The target is oligoendopeptidase F from Staphylococcus.

Target sequence: MGLNNIFKDDEAFEAAFKEVENELGKEEQFKGHIGDSAETLYNALELEDTLGTKLEKYNVYAHLKQDQDTTNDKYTGMESRAHQLIIKFSSAWSFLVPEIYKLMKIKFNHL

Starting antibody Fv, numbered sequentially along each chain: VH: EVKLVESGPELKKPGETVKISCKASGFNFRFHLMNWVKQAPGKGLKWMGWILVALGLPTYADDFKGRFAFSLETSASTAYLQINNLKNEDTATYFCARQAIDDEGLDYWGQGTTLTVSS VL: DIVMTQAPATLSVTPGDRVSLSCRASQSVDNDRYWYQQKSHESPRLLLKYNSQLASGIPSRFSGSGSGSDFTLTINSVEPEDVGMYYCQNRYGLIVTFGGGTKLEIK

The two are predicted to dock like this:
Amino acid sequence: MGLNNIFKDDEAFEAAFKEVENELGKEEQFKGHIGDSAETLYNALELEDTLGTKLEKYNVYAHLKQDQDTTNDKYTGMESRAHQLIIKFSSAWSFLVPEIYKLMKIKFNHL
Amino acid sequence: EVKLVESGPELKKPGETVKISCKASGFNFRFHLMNWVKQAPGKGLKWMGWILVALGLPTYADDFKGRFAFSLETSASTAYLQINNLKNEDTATYFCARQAIDDEGLDYWGQGTTLTVSS
Amino acid sequence: DIVMTQAPATLSVTPGDRVSLSCRASQSVDNDRYWYQQKSHESPRLLLKYNSQLASGIPSRFSGSGSGSDFTLTINSVEPEDVGMYYCQNRYGLIVTFGGGTKLEIK
């Protein structure tokens, strides 16, 4: 399968990066509220999935570009930024699993 | 209409592998857990575990930690049960059963997949 | 882990009888208690949820009661179509447990 199916060029890649950066912080509306209603739960799941999918594409693209040209600092920088954004995303959404488990009447550290 | 359609009967030999499918329709697959339940011939229901569809997180009952794996093909609204290194005691009917994240019980069941493991 | 014990193993009745099926948990549990019916050659179906709430489409002759570790499924007036296996189920933490089942049959 052609690996360039992910993004057609570096500019499309940078646009996707910026979209995810601008969307971080929107998870705040869900913190402490996952159990409030089915709508709240499902909206949080949908947003997390959408952003996670975009981050996966960004990470794969940067890694493959860096592999194709290991001497180009641009792609090393892209890969570093993708890694940092994944960390920020993971931290921002770290409330989700514990709140889903609380909704399911279980404690996160029950064991 | 909520439906869970399981794959057809399987006849296997000890040591082989089987993969049973459960195709969901009529509801939002990602908003549920998919449970797997074993029923050996003439026996009761035994819970095997579940998979939380939205996050791909399986939980296995103690007796099913090891040779058993739950997986998903979310784009096809399908859950899978894989059993490796089949043994004669794996002969049973295997059900998938739906559960809402907010705990509606096992409200819809597949028709069951009969697995026979014999020499 | 929680063990769910059902009694009796088999219950032979006459149509119209009021019958009670017992389910006991090995320790006191939350109110997440469910009952299922499985007729011969069929998949189980949900009868009762949350100890006493009828699932959709279940006749009113079925009812549930009990608290703590002891639960009862009651069929107020048994019909011939009620023949089958009855399973109680509990959930505690991540673990789901079924009872061993009670077979309901007509004399």
């Amino acid at each position: 399968m052609g690996l360039n199916n992910i993004f057609k060029d570096d500019e499309a890649f940078e646009a996707a990066f910026k979209e995810v950066e601008n969307e971080l912080g929107k998870e705040e509306q869900f913190k402490g509220h996952i159990g409030d209603s089915a709508e709240t739960l499902y909206n949080a799941l949908e947003l997390e999935d959408t952003l996670g999918t975009k981050l996966e594409k960004y990470n794969v693209y940067a890694h493959l570009k860096q592999d194709q040209d290991t001497t180009n600092d641009k792609y090393t920088g892209m890969e570093s930024r993708a890694h940092q954004l994944i960390i920020k995303f993971s931290s921002a959404w770290s409330f989700l699993v514990p709140e889903i488990y609380k909704l399911m009447k279980i404690k996160f550290n029950h064991l | 209409e909520v439906k869970l359609v399981e794959s057809g009967p399987e006849l296997k030999k000890p040591g082989e592998t089987v993969k049973i499918s459960c195709k969901a329709s009529g509801f939002n697959f990602r908003f549920h857990l998919m449970n797997w339940v074993k029923q050996a011939p003439g026996k009761g229901l035994k819970w095997m575990g579940w998979i939380l569809v939205a996050l791909g997180l399986p939980t296995y009952a103690d007796d099913f930690k090891g040779r058993f794996a739950f997986s998903l093909e979310t784009s096809a609204s399908t859950a899978y049960l894989q059993i490796n290194n089949l043994k004669n005691e794996d002969t049973a009917t295997y059900f998938c059963a739906r559960q809402a994240i907010d705990d509606e019980g096992l409200d819809y069941w597949g028709q069951g997949t009969t697995l026979t493991v014999s020499s | 882990d929680i063990v769910m014990t059902q009694a009796p193993a088999t219950l032979s009745v006459t149509p119209g009888d009021r019958v009670s099926l017992s389910c006991r948990a090995s320790q006191s549990v939350d109110n997440d208690r469910y009952w299922y019916q499985q007729k011969s050659h069929e998949s189980p179906r949900l009868l009762l949820k949350y100890n006493s709430q009828l699932a959709s489409g279940i006749p009113s002759r079925f009812s549930g009661s009990g608290s703590g570790s002891d639960f009862t499924l009651t069929i107020n007036s048994v019909e011939p179509e009620d023949v089958g296996m009855y399973y109680c189920q509990n959930r505690y933490g991540l673990i789901v447990t079924f009872g061993g089942g009670t077979k309901l049959e007509i004399k």

All structures and effects described here are predictions from a structural model, plausible but not verified by experiment.

What happens if we make VH L52G + VL R91Y?

Result: This mutant is expected to be a far weaker binder than the starting design. VH L52 originally grazes target I100, and VL R91 has no stable partner. With both replaced, the model cannot place the antibody reliably, and neither mutation can be blamed alone.

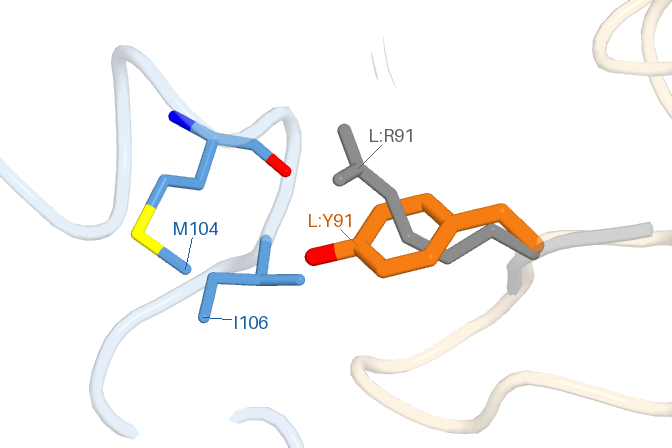
VL R91Y laid onto the earlier pose near target M104 and I106, with the old side chain gray, the new one orange and target residues blue. Dashes in these pictures mark polar contacts in a single prediction; the text counts only contacts that most of the models share.

How does the starting design respond to two arginines, VL Y92R + L94R?

Result: Predicted binding is about the same. Neither original side chain holds a steady contact. VL R94 now lies against target Y101, while VL R92 finds no partner. The pose shifts and VL R91 hydrogen-bonds to the backbone of target M104, but the new contacts bring no net gain, so the pair is dropped.

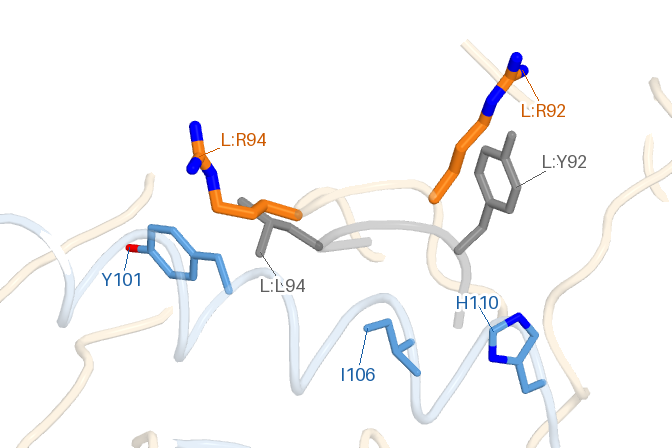
VL Y92R + L94R with target Y101, I106 and H110.

What about an acid in CDR-H2, VH L52D?

Result: We expect a much weaker binder. The leucine only brushes target I100, yet with aspartate no dependable pose emerges. A charge may be costly so close to this nonpolar patch.

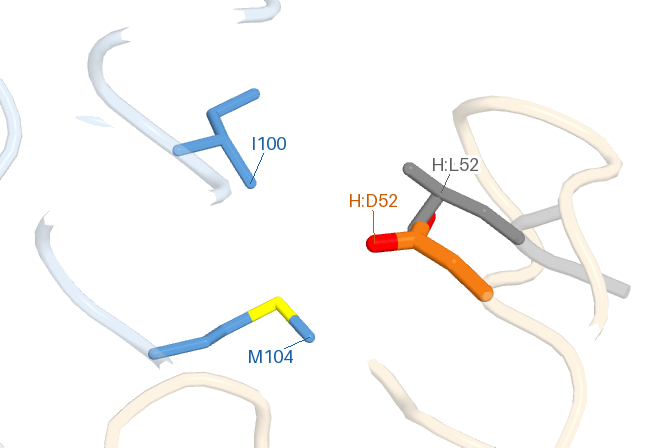
VH L52D beside target I100 and M104.

What does an aromatic ring do in VH L33Y?

Result: The mutant is expected to bind far more weakly. The leucine rests against target M104, whereas the tyrosine leaves the binding arrangement uncertain. The larger ring may not fit the available space.

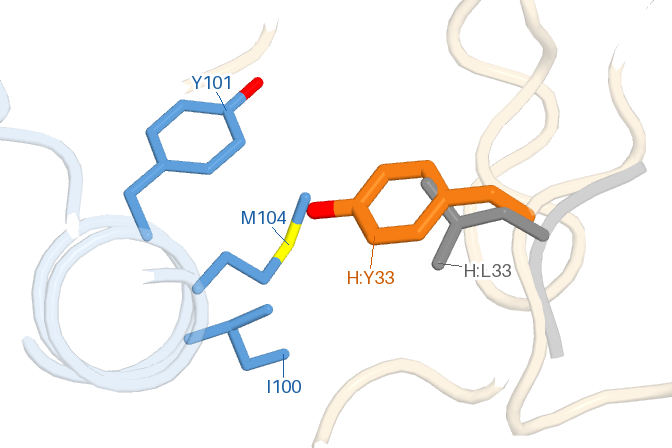
VH L33Y laid onto the earlier pose near target I100, Y101 and M104.

Does adding a hydroxyl with VH A54S matter?

Result: Expected binding hardly moves. Serine sits against target L45 just as alanine does, suggesting that either small side chain serves. The starting design stays.

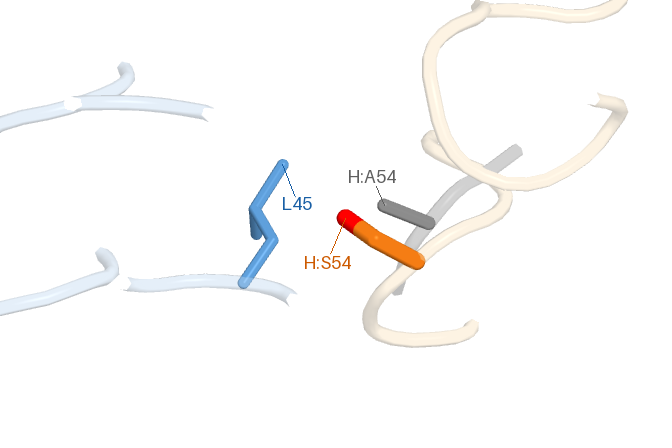
VH A54S next to target L45.

How does VH L52R + L57S fare?

Result: A far weaker binder is predicted. VH L52 and L57 lightly touch target I100 and Y101, respectively, and the mutant has no trustworthy pose. Polar replacements probably suit this hydrophobic surface poorly, though their effects cannot be separated.

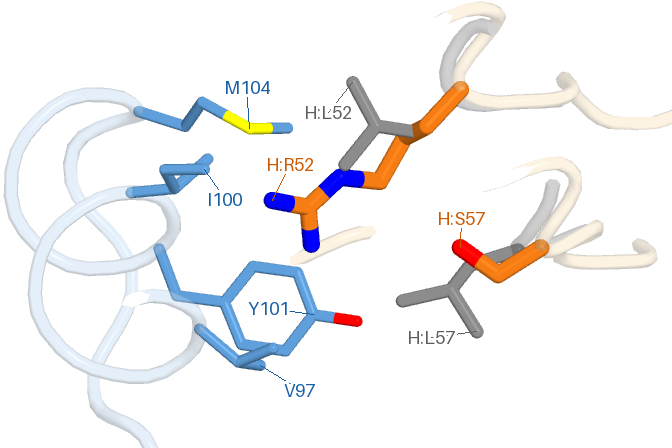
VH L52R + L57S laid onto the earlier pose near target V97, I100, Y101 and M104.

What follows from a larger side chain, VH A54L?

Result: It is expected to bind about as well as the starting design, which we keep. The new leucine skims target V97 and I100 instead of resting on L45. VH F31 gains target E46 and D49, and VH L55 gains target Y101, but packing is lost between VH R30 and target D49 and between VH I101 and target L41. Gains and losses seem to cancel.

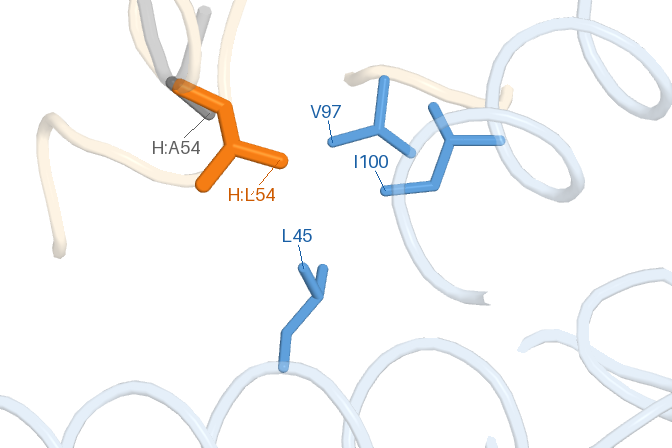
VH A54L near target L45, V97 and I100, with the old binder laid onto the new pose.

And the neighboring position, with VH L55Y?

Result: This mutant is expected to be a far stronger binder, and it becomes the best design so far. Where leucine only grazes target V97 and I100, tyrosine packs against both, reaches L45 and E48, and hydrogen-bonds to E48. A ring tipped with a hydroxyl appears well matched to a hydrophobic patch with an acidic edge. VH L52 also settles against target Y101, while VH A54 leaves target L45.

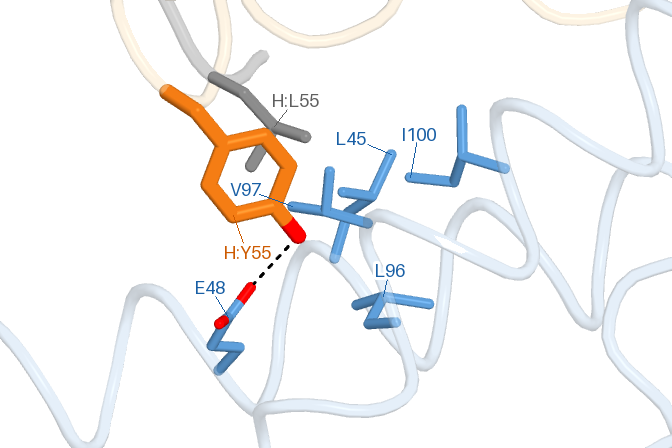
VH L55Y among target L45, E48, L96, V97 and I100.

With VH Y55 carried forward, what does VH Y55R + I101E do?

Result: Predicted binding falls sharply. The arginine forms a salt bridge with target E48 and keeps L45 and V97, but loses I100. The glutamate gives up isoleucine's hold on target L41 and M104. The pose shifts, bringing some new CDR-H1 contacts but breaking the salt bridge from VH R30 to target D49. Lost hydrophobic packing is a likely cost.

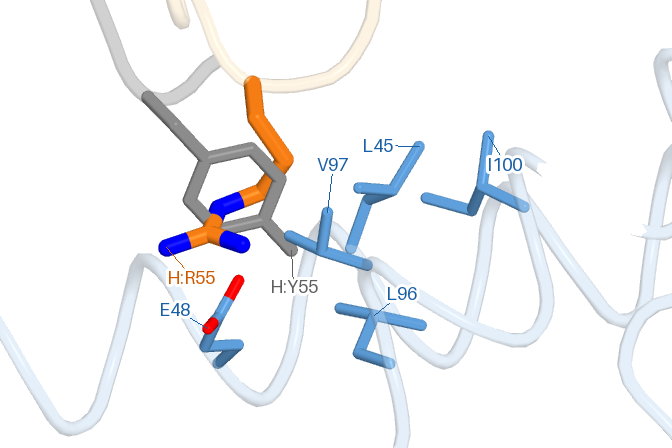
VH Y55R among target L45, E48, L96, V97 and I100.

What if we make VH Y55K + D102E?

Result: We expect a weaker binder than the best design so far. Lysine pairs with the charge of target E48 and retains V97, but lets go of L45 and I100. VH E102 keeps aspartate's hydrogen bond to target Y42, adding packing on A38 and Y42 and a backbone hydrogen bond to K107. VH I101 loses target M104, and the additions apparently do not make up for the lost packing.

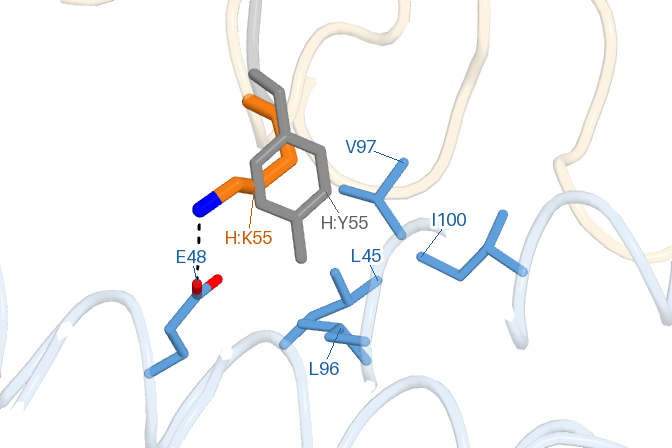
VH Y55K with target L45, E48, L96, V97 and I100.

Which way does VH D103L + VL Y50K move the prediction?

Result: The mutant is expected to be a weaker binder. VH position 103 goes from brushing target F108 to lying against target M104, and VL position 50 has no lasting contact either way. These contacts do not explain the decline.

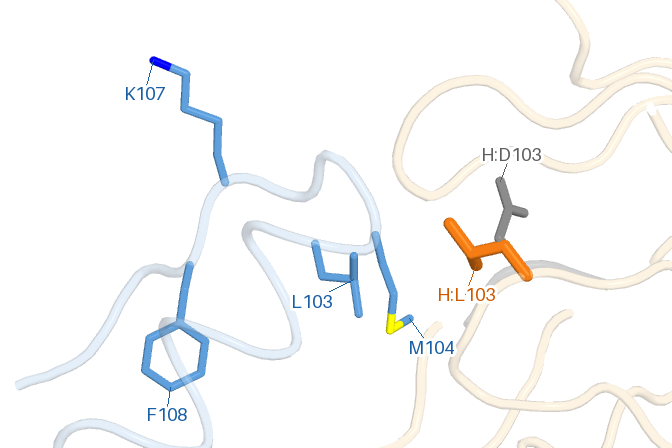
VH D103L near target L103, M104, K107 and F108.

What is the effect of removing one carbon, in VH I101V?

Result: A much weaker binder is expected. Isoleucine spans target L41 and M104, while valine reaches only L41. With no other mutation present, this suggests that reaching the methionine matters greatly.

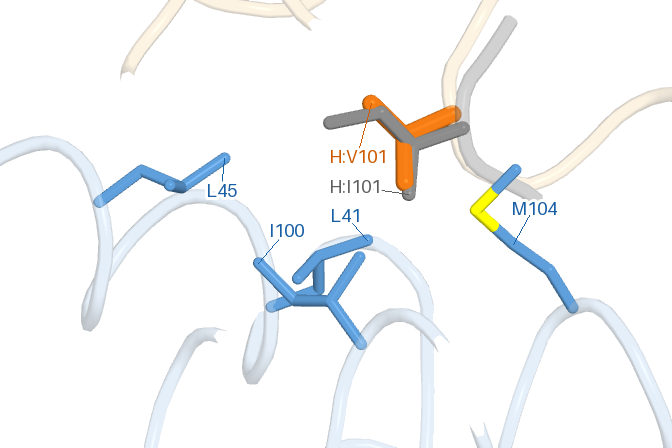
VH I101V with target L41, L45, I100 and M104.

What would you predict for VH F31H + E104P?

Result: It is expected to be a stronger binder, and both mutations join the best design so far. Phenylalanine lies against target Y42 and L45; histidine keeps Y42 and trades L45 for packing and a hydrogen bond with E46. The proline meets target K107 and F108, where glutamate has no steady partner. Either change could supply the gain, which comes although VH L57 loses target V97.

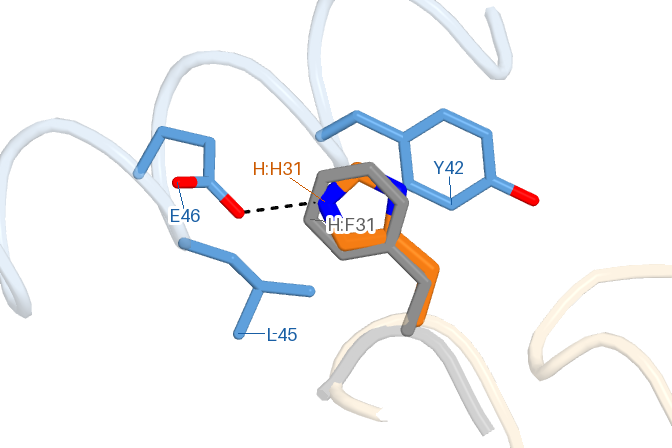
VH F31H beside target Y42, L45 and E46.

On this background, what does VH L52E do?

Result: Binding is predicted to be far weaker. The leucine now rests on target Y101, and with glutamate the model finds no convincing pose. As with aspartate, an acid seems ill suited to these nonpolar surroundings.

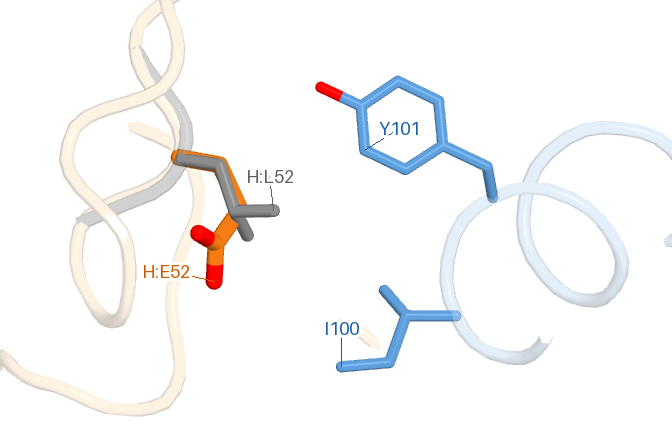
VH L52E laid onto the earlier pose near target I100 and Y101.

What comes of removing a charge with VL R91L?

Result: Expected binding is essentially unchanged, and the mutation is not kept. Both side chains lie against target F108, so that contact does not appear to need the charge. Elsewhere, VH H31 loses its packing against target E46.

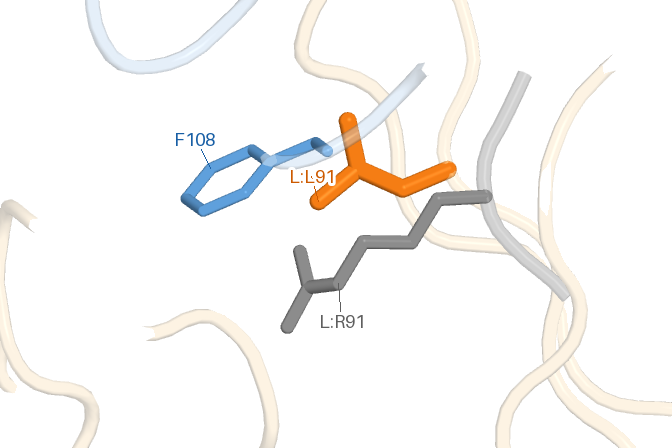
VL R91L next to target F108.

How does VH A100R + VL R91V compare?

Result: We expect a stronger binder, and this becomes the best design so far. VH A100 grazes target Y42, and arginine extends that light touch to A38 and F108. VL V91 preserves the packing on target F108, while VH D102 loses its hydrogen bond to target Y42. The contacts offer no clear reason for the gain, and neither mutation is tested alone.

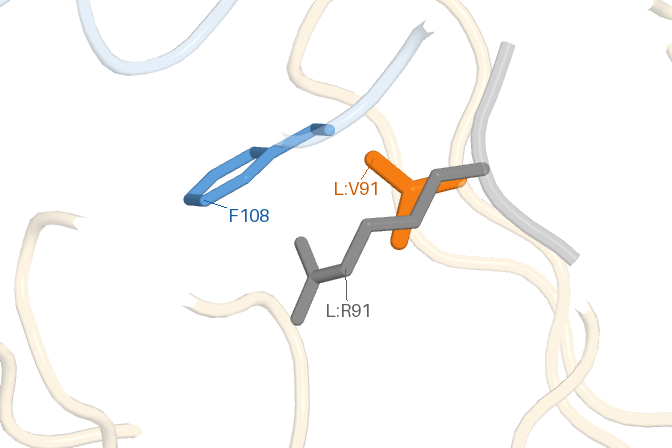
VL R91V next to target F108.

What happens when we add VH L33Y + VL L94R?

Result: This mutant is expected to be a weaker binder. VH Y33 only skims target I100, Y101 and M104, where leucine sits against M104. VL L94 by now covers target Y101, M104, K105 and F108, and arginine retains only Y101. The pose shifts, restoring contacts for VH L57 and D102 but separating VH W50, Y55 and I101 from target F108, I100 and M104, respectively. The hydrophobic center seems to loosen.

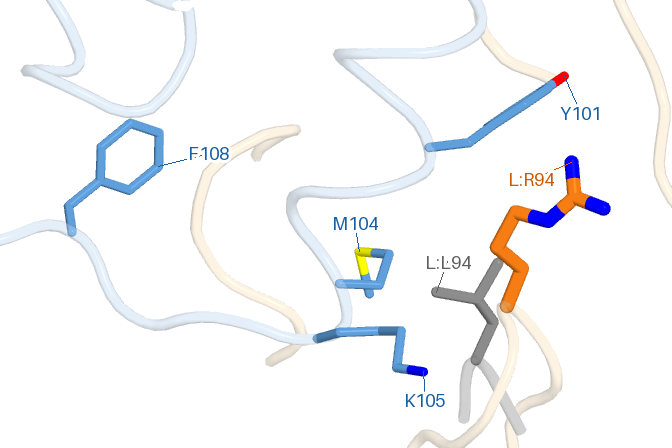
VL L94R with target Y101, M104, K105 and F108.

The best design overall carries VH F31H + L55Y + A100R + E104P and VL R91V, and it is expected to be a far stronger binder than the starting design, with a confidently modelled interface.

Final design: VH: EVKLVESGPELKKPGETVKISCKASGFNFRHHLMNWVKQAPGKGLKWMGWILVAYGLPTYADDFKGRFAFSLETSASTAYLQINNLKNEDTATYFCARQRIDDPGLDYWGQGTTLTVSS VL: DIVMTQAPATLSVTPGDRVSLSCRASQSVDNDRYWYQQKSHESPRLLLKYNSQLASGIPSRFSGSGSGSDFTLTINSVEPEDVGMYYCQNVYGLIVTFGGGTKLEIK

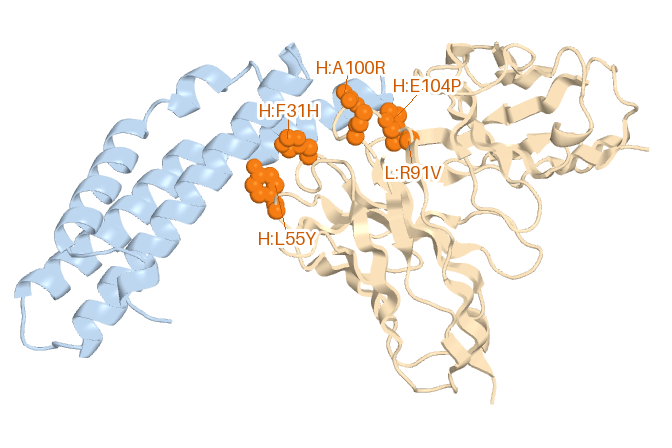
The whole final complex, with the target pale blue, the binder pale orange and side chains that differ from the start as orange spheres.

So what does this target want from a binder? The predictions favor close hydrophobic coverage of its helices. The clearest evidence is for tyrosine at VH 55, covering target L45, V97 and I100 while hydrogen-bonding to E48, and isoleucine at VH 101, spanning target L41 and M104. Leucines at VH 33, VH 52 and VL 94, together with VH W50, cover target Y101, M104 and F108. VH P104 and VL V91 also meet target F108, though each arrives as half of a pair.

At the rim, the favored design has polar partners: VH R30 forms salt bridges with target E46 and D49, VH H31 hydrogen-bonds to target E46, and VL D32 and the VL G93 backbone hydrogen-bond to target H110 and N109, respectively.

The predictions argue against acids at VH 52, tyrosine at VH 33 and shortening VH 101. Less directly, paired mutations also count against glycine or arginine at VH 52, a charge at VH 101, and trading the VH Y55 ring for a salt bridge.